Target, a Streptomyces restriction endonuclease (possibly one domain of it): MSATGFEQACAELLARDGFRRPKRVGGAGDLGVDITVRDDEERLLIVQCKQYQSPVGSGHVQKFNGTARPHHGADLPIMIALNGFTQPAIDFAQHHQLILMGRPELKRWAHGEHLYDVLGIQSTTR

Starting binder, a nanobody numbered sequentially along its chain: DVQLVESGGGSVQAGGSLRLSCAASGKSLSDIGFGWFRQAPGKEREGVAAGNFKKRLIYYADSVKGRFTVSLDNAENTVYLQMNSLKPEDTALYYCAASRDRGQLYPVESLFDYWGQGTQVTVSS

Modelled complex:
Amino acid sequence: MSATGFEQACAELLARDGFRRPKRVGGAGDLGVDITVRDDEERLLIVQCKQYQSPVGSGHVQKFNGTARPHHGADLPIMIALNGFTQPAIDFAQHHQLILMGRPELKRWAHGEHLYDVLGIQSTTR
Amino acid sequence: DVQLVESGGGSVQAGGSLRLSCAASGKSLSDIGFGWFRQAPGKEREGVAAGNFKKRLIYYADSVKGRFTVSLDNAENTVYLQMNSLKPEDTALYYCAASRDRGQLYPVESLFDYWGQGTQVTVSS
Repeated sequence: MSATGFEQACAELLARDGFRRPKRVGGAGDLGVDITVRDDEERLLIVQCKQYQSPVGSGHVQKFNGTARPHHGADLPIMIALNGFTQPAIDFAQHHQLILMGRPELKRWAHGEHLYDVLGIQSTTR
Repeated sequence: DVQLVESGGGSVQAGGSLRLSCAASGKSLSDIGFGWFRQAPGKEREGVAAGNFKKRLIYYADSVKGRFTVSLDNAENTVYLQMNSLKPEDTALYYCAASRDRGQLYPVESLFDYWGQGTQVTVSS
């Protein structure tokens, strides 16, 4: 599956789950955010998709951390890596509250679970 | 500074329910990150739930998803953990925690600045 095909599949799953106003966001000459969507409460999800053969390292996660919230204002910054992440990447993401999705999460998502259920997130009333 | 006091622990048979309370003073819980953690005997402390009521998103660990629910009583500045369908593996000392000035989604222990003393939950089979 190509990198563009992987991104398209993720965009389709977001649409299936009812996320709205998808945008393909081109970085200013870099691998910036791939997809933006909003949920029913207008929260901004920023999604970056990586189809690397090896686990994604902390360098990529650090770059995402520098753009998702500071540049785009993400409420939920999500990086998806088909072949997972290195432990240093996971540690960095946890400390910076970045959401990482690997193959186990992708399997559940592709099999029909809503993204928020896969991530263990529930929306609450005020 | 924020002070946290847990209550509501006790003993219950499997399948039962308990509601834990975490009363806070010092800052409004609606303005800070919160977390529920637990520690079973001989195990490391683990995150159960976390979030920020201003963002209205709460994370639950897979082991408790669908059984535990977090809520806030703004007037009492108190967070609750409603625990339903309890199992013996839920037996643990439960802690509430708060984080200064951030929207925490995941219960990463090192990111929480304030901790209660814990309340014991024991689930018998």

The site had two adjoining parts. The binder's CDR2 and nearby framework paired backbone to backbone with target Gly120, Gln122 and Thr124 and reached across to Glu41, Arg43 and Leu76. CDR3 met target Gln94, His95, Gln97, Ile99 and Ile121. All structures and binding effects here were computed, not measured. Each variant was built on the best design so far, the parent.

The first variant combined p.Arg56Glu and p.Leu57Ala in CDR2. Arg56 had a salt bridge to target Glu41 and backbone bonds to Arg43 and Thr124, while Leu57 lay against Arg43, Leu76, Ile121 and Ser123. Predicted binding seemed far weaker than the parent's. No reliable complex emerged, perhaps because an acid would repel Glu41 and alanine would leave a hydrophobic gap.

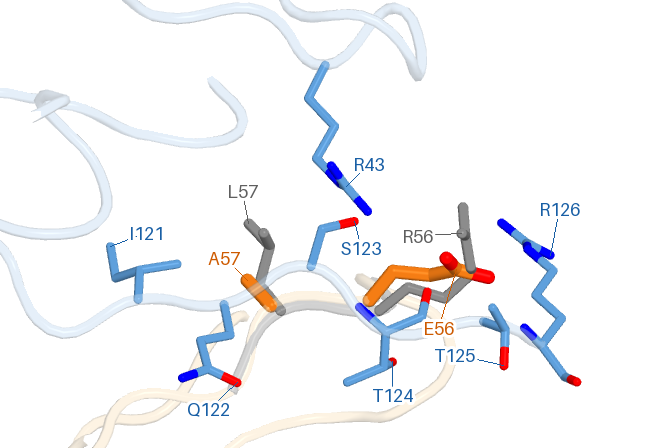
p.Arg56Glu and p.Leu57Ala laid onto the parent's pose near target Arg43, Ile121 and Thr124, with old side chains gray, new ones orange and target residues blue. These views use one predicted model apiece and draw its polar contacts as dashes; the description keeps to bonds found in a majority of the models.

Next came p.Ile58Val and p.Tyr59Ser. Ile58 paired with the backbone of target Gln122 and touched Thr124, and Tyr59 rested on Gly120. Carrying both, the binder improved in predicted binding and became the parent. Val58 kept the same contacts, and Ser59 only grazed the target. Binder Tyr106, however, gained packing on target Ile121 and a hydrogen bond to the Leu119 backbone, suggesting that the pair had made room for it.

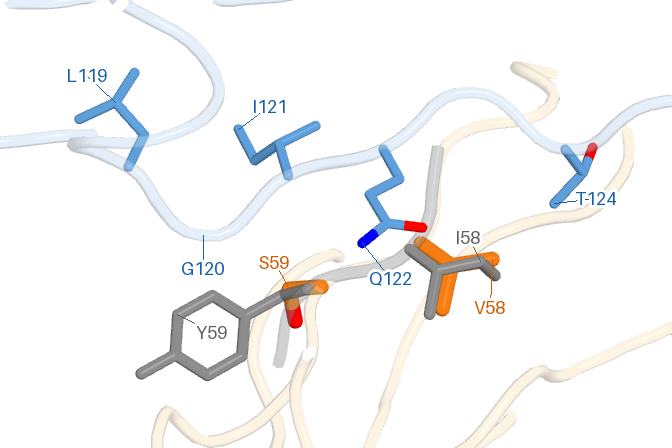
p.Ile58Val and p.Tyr59Ser beside target Leu119 to Gln122 and Thr124.

In CDR3, p.Gln104Ile replaced a glutamine that now only brushed target Gln97. The computed call was that binding went up, and the substitution was kept. Ile104 touched Gln97 just as lightly, but neighbouring Leu105 picked up packing on target Ile99. The branched side chain may have helped indirectly by steadying the loop.

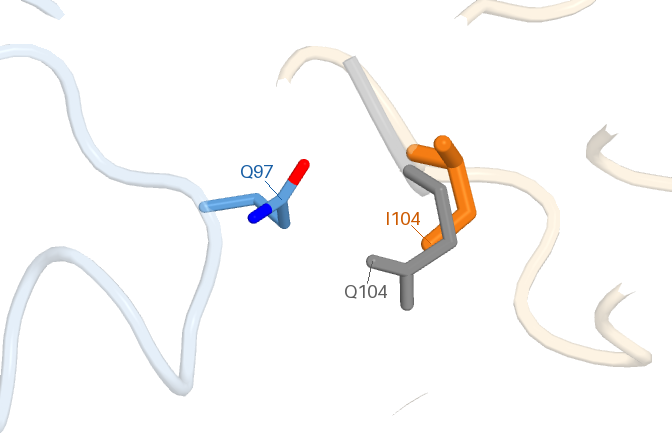
p.Gln104Ile beside target Gln97.

The following variant paired p.Lys55Asp with p.Val58Tyr. Lys55 had a backbone bond to target Arg43 and, in this parent, a salt bridge to Asp75; Val58 lay along Gln122 and Thr124. Modelled binding seemed much weaker than the parent's. The complex could not be placed with confidence. Repulsion from Asp75, crowding by the tyrosine ring, or both could have been responsible.

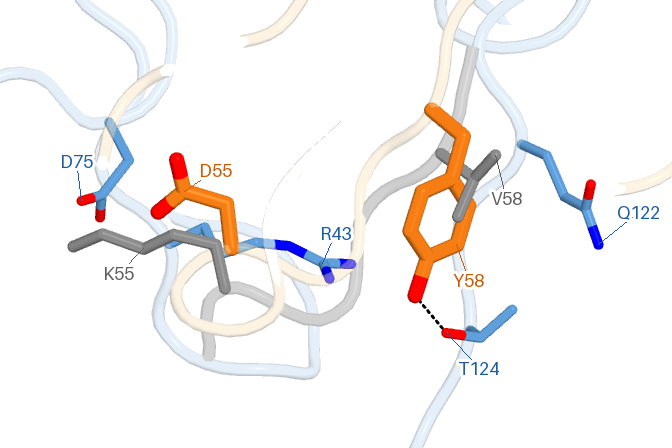
p.Val58Tyr and p.Lys55Asp with target Arg43, Asp75, Gln122 and Thr124.

Substitutions p.Leu57Gly and p.Ile104Thr changed the leucine resting on target Arg43, Leu76 and Ile121 and the isoleucine at the edge of Gln97. With these, the binder was severely impaired in predicted binding. Again there was no dependable pose. Glycine would remove hydrophobic packing and loosen the backbone, a plausible cause, although Thr104 may have contributed.

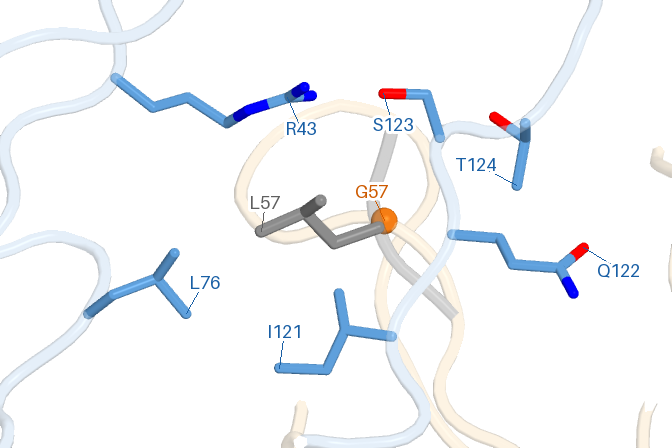
p.Leu57Gly laid onto the parent's pose near target Arg43, Leu76 and Ile121.

Then p.Lys55Val and p.Gly103Asn were tried together. Lys55 still bridged to target Asp75, while Gly103 scarcely reached Arg69 and Gln97. The prediction was that binding rose, and both were carried forward. Val55 kept the backbone bond to Arg43 and packed on Asp75, Asn103 lay against Arg69, and Ile104 settled onto Gln97. The added packing apparently outweighed the lost salt bridge, though neither substitution could be credited alone.

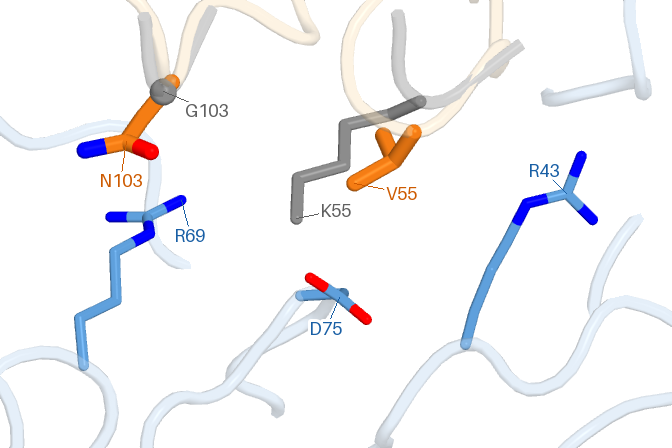
p.Lys55Val and p.Gly103Asn with target Arg43, Arg69 and Asp75.

The single substitution p.Leu105Tyr altered a residue that bonded through its backbone to target Gln97 and packed on Ile99 and Ile121. Expected binding was far below the parent's. Tyr105 kept the backbone bond but left both isoleucines, lying against Leu76, Pro77 and Gln97 and hydrogen bonding to the Asp75 backbone. The ring was probably too large for the leucine's hydrophobic niche, and its new contacts did not compensate.

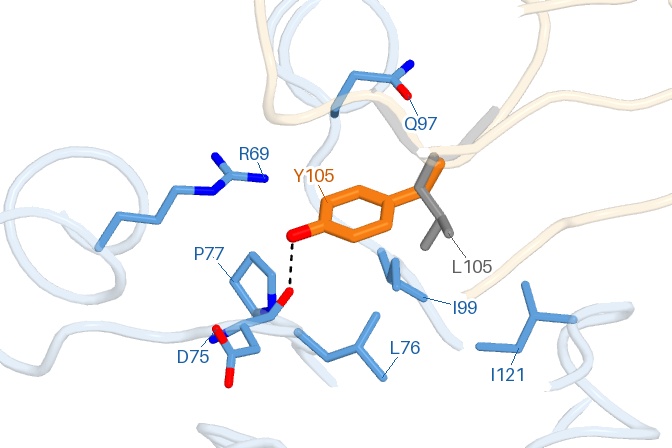
p.Leu105Tyr among target Asp75, Leu76, Pro77, Gln97, Ile99 and Ile121.

Another variant joined p.Ile104Ala to p.Leu105Ile. Ile104 packed on target Gln97, and Leu105 spanned Ile99 and Ile121. So changed, the binder was impaired in modelled binding. Ala104 hardly reached Gln97, and Ile105 held Ile99 but lost Ile121, although Tyr106 gained contact with Ile99. Reach seemed to matter here as well as hydrophobicity.

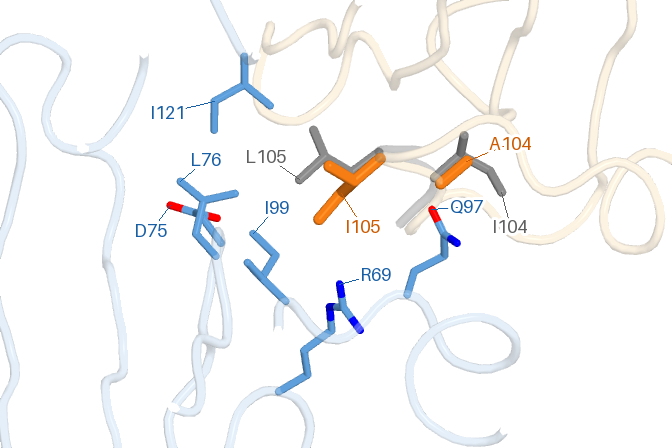
p.Leu105Ile and p.Ile104Ala near target Gln97, Ile99 and Ile121.

Further along CDR3 came p.Tyr106Val and p.Leu111Tyr. Tyr106 bonded to target Gln97 and the Leu119 backbone and packed on Ile121; Leu111 lay on His95 and Gln97. The computed verdict was that binding fell sharply. Val106 retained only its backbone bond to Gln97. Tyr111 packed on Gln94 and His95 and bonded to the His95 backbone, but Ile104, Leu105 and Val108 each lost a contact. Losing the ring at 106, adding one at 111, or both had probably shifted the loop.

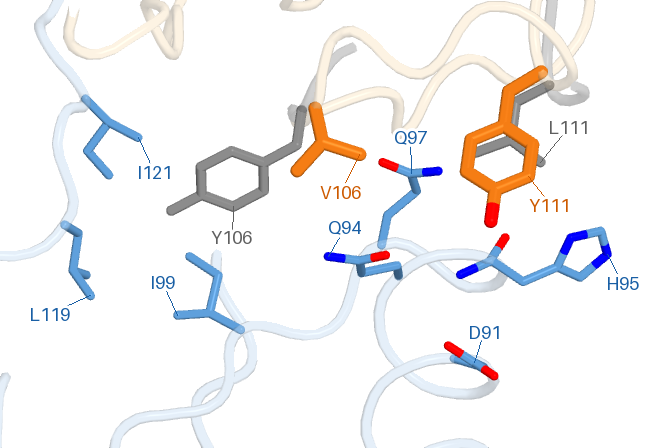
p.Leu111Tyr and p.Tyr106Val with target Gln94, His95, Gln97, Leu119 and Ile121.

Back in CDR2, p.Arg56Lys accompanied p.Ser59Thr. Arg56 bridged to target Glu41 and lay against Arg126, while Ser59 skimmed Gly120 and Ile121. Predicted binding seemed far weaker than the parent's. Lys56 kept the charge and backbone bonds but lost the salt bridge, packing on Thr125 instead. Thr59 pressed on Ile121, which Leu105 and Tyr106 no longer touched, and Tyr106 lost its Leu119 bond. These chemically conservative changes may therefore have disturbed both loops.

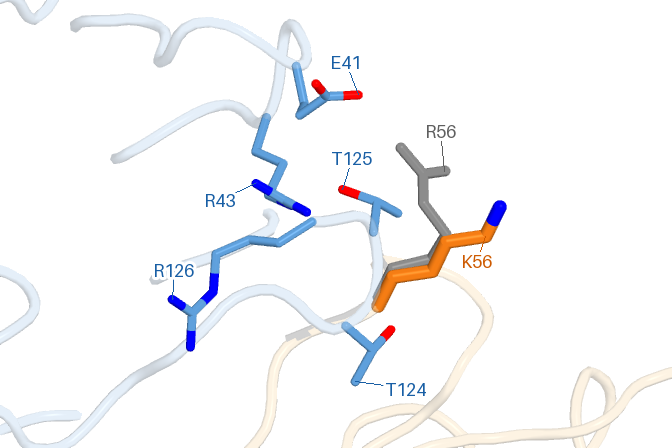
p.Arg56Lys with target Glu41, Arg43 and Thr124 to Arg126.

The pairing of p.Arg56Gln and p.Tyr106Thr changed the partner of target Glu41 and the ring contacting Leu119 and Ile121. Carrying them, the binder lost ground in predicted binding. Gln56 kept only its backbone bonds. Thr106 added a hydrogen bond to Gln97 but reached neither Leu119 nor Ile121. Both side chains were probably unable to replace the longer originals, despite an intact backbone register.

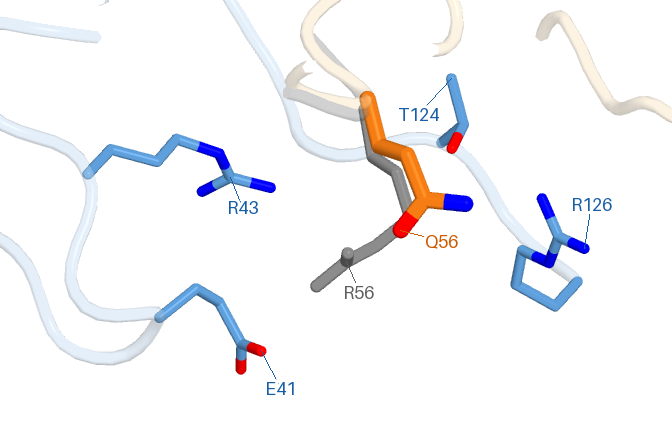
p.Arg56Gln with target Glu41, Arg43, Thr124 and Arg126.

On its own, p.Ser59Ile enlarged the residue that skimmed target Gly120 and Ile121. The modelled call was that binding went down. Ile59 packed on Ile121, but Leu105 lost that contact, Tyr106 lost its Leu119 bond, and Arg56 lost its bridge to Glu41. Extra bulk at 59 appeared to compete with CDR3 for the same surface.

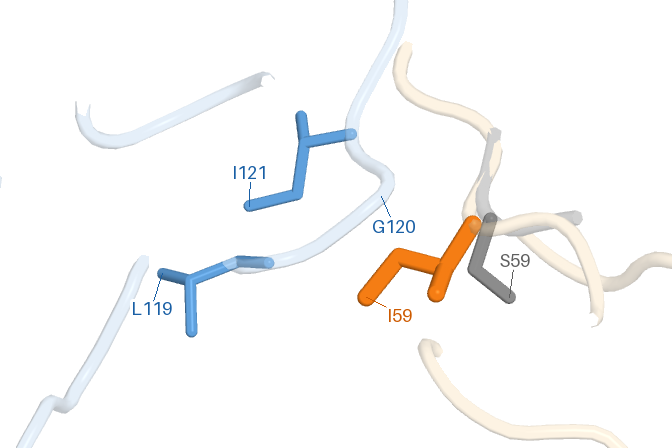
p.Ser59Ile beside target Leu119, Gly120 and Ile121.

Substitution p.Val58Ile restored the starting residue where valine lay along target Gln122 and Thr124. Predicted binding seemed about level with that of the parent, which was retained. The contacts were the same, so the earlier gain from changing 58 and 59 together probably came mainly from Ser59.

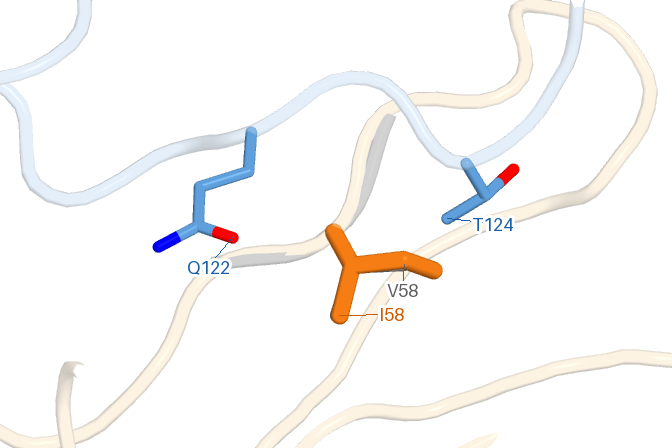
p.Val58Ile beside target Gln122 and Thr124.

With p.Val55His and p.Val58His, histidines replaced the valines touching target Asp75 and Thr124, respectively. The binder was impaired in computed binding. His55 added a hydrogen bond to Asp75, and His58 added bonds to Thr124 and the Gln122 backbone. The contacts did not explain the decline, though burying polar rings may have cost more than the bonds returned.

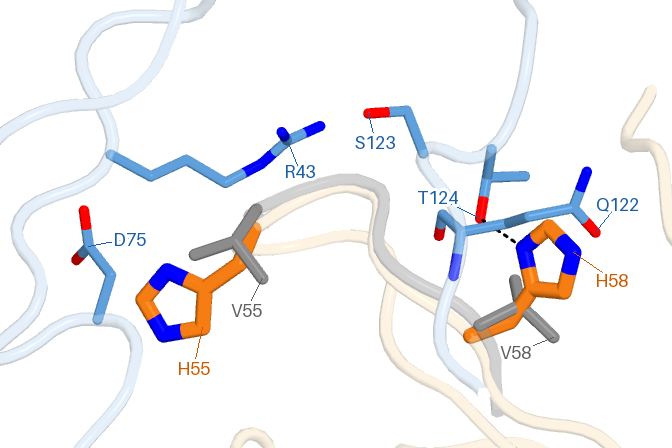
p.Val58His and p.Val55His with target Arg43, Asp75, Gln122 and Thr124.

Substitutions p.Arg56Trp and p.Ser59Val again changed the partner of target Glu41 and the small residue beside Gly120 and Ile121. The prediction was that binding dropped steeply. Trp56 lay along Thr124, Thr125 and Arg126 without a salt bridge. Val59 made only glancing contact, yet Leu105 and Tyr106 left Ile121 and the Leu119 bond disappeared. As with Thr59, a lost bridge and a displaced CDR3 could both have contributed.

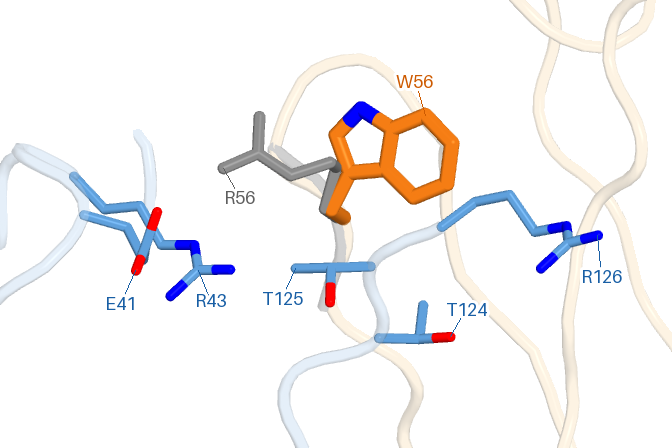
p.Arg56Trp with target Glu41, Arg43 and Thr124 to Arg126.

The best design carried p.Lys55Val, p.Ile58Val, p.Tyr59Ser, p.Gly103Asn and p.Gln104Ile. It had a confidently modelled interface and was predicted to bind far better than the start.

Final binder: DVQLVESGGGSVQAGGSLRLSCAASGKSLSDIGFGWFRQAPGKEREGVAAGNFKVRLVSYADSVKGRFTVSLDNAENTVYLQMNSLKPEDTALYYCAASRDRNILYPVESLFDYWGQGTQVTVSS

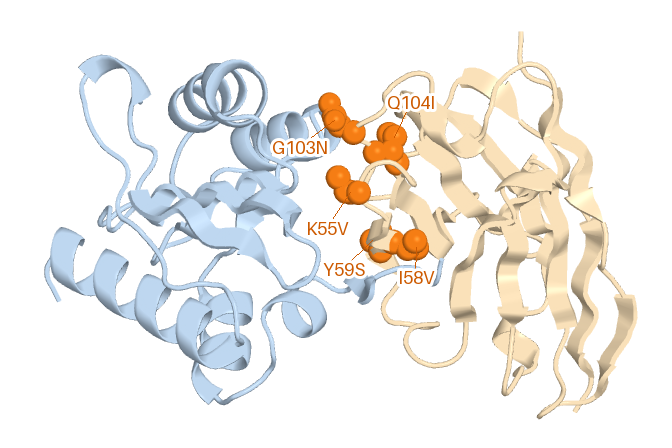
The whole final complex, with the target pale blue, the binder pale orange and side chains differing from the start as orange spheres.

The predictions favored a binder that paired its backbone with target Gly120, Gln122 and Thr124 and bonded to Arg43 and Gln97. In CDR2, that meant arginine at 56 for Glu41, leucine at 57 for Arg43 and Leu76, valine or isoleucine at 58, and a small serine at 59. In CDR3, they favored leucine at 105 across Ile99 and Ile121, tyrosine at 106 reaching Leu119 and Ile121, and isoleucine at 104 beside Gln97. Val55 and Asn103 were supported as a pair.

The clearest things to avoid were tyrosine at 105 and a branched side chain at 59. Variants that replaced Arg56, shrank Leu57 or Tyr106, put an acid at 55, or placed rings at 55, 58 or 111 also fared worse, though always with a second substitution present. Extra hydrogen bonds did not rescue predicted binding when the packing around target Ile121 was lost.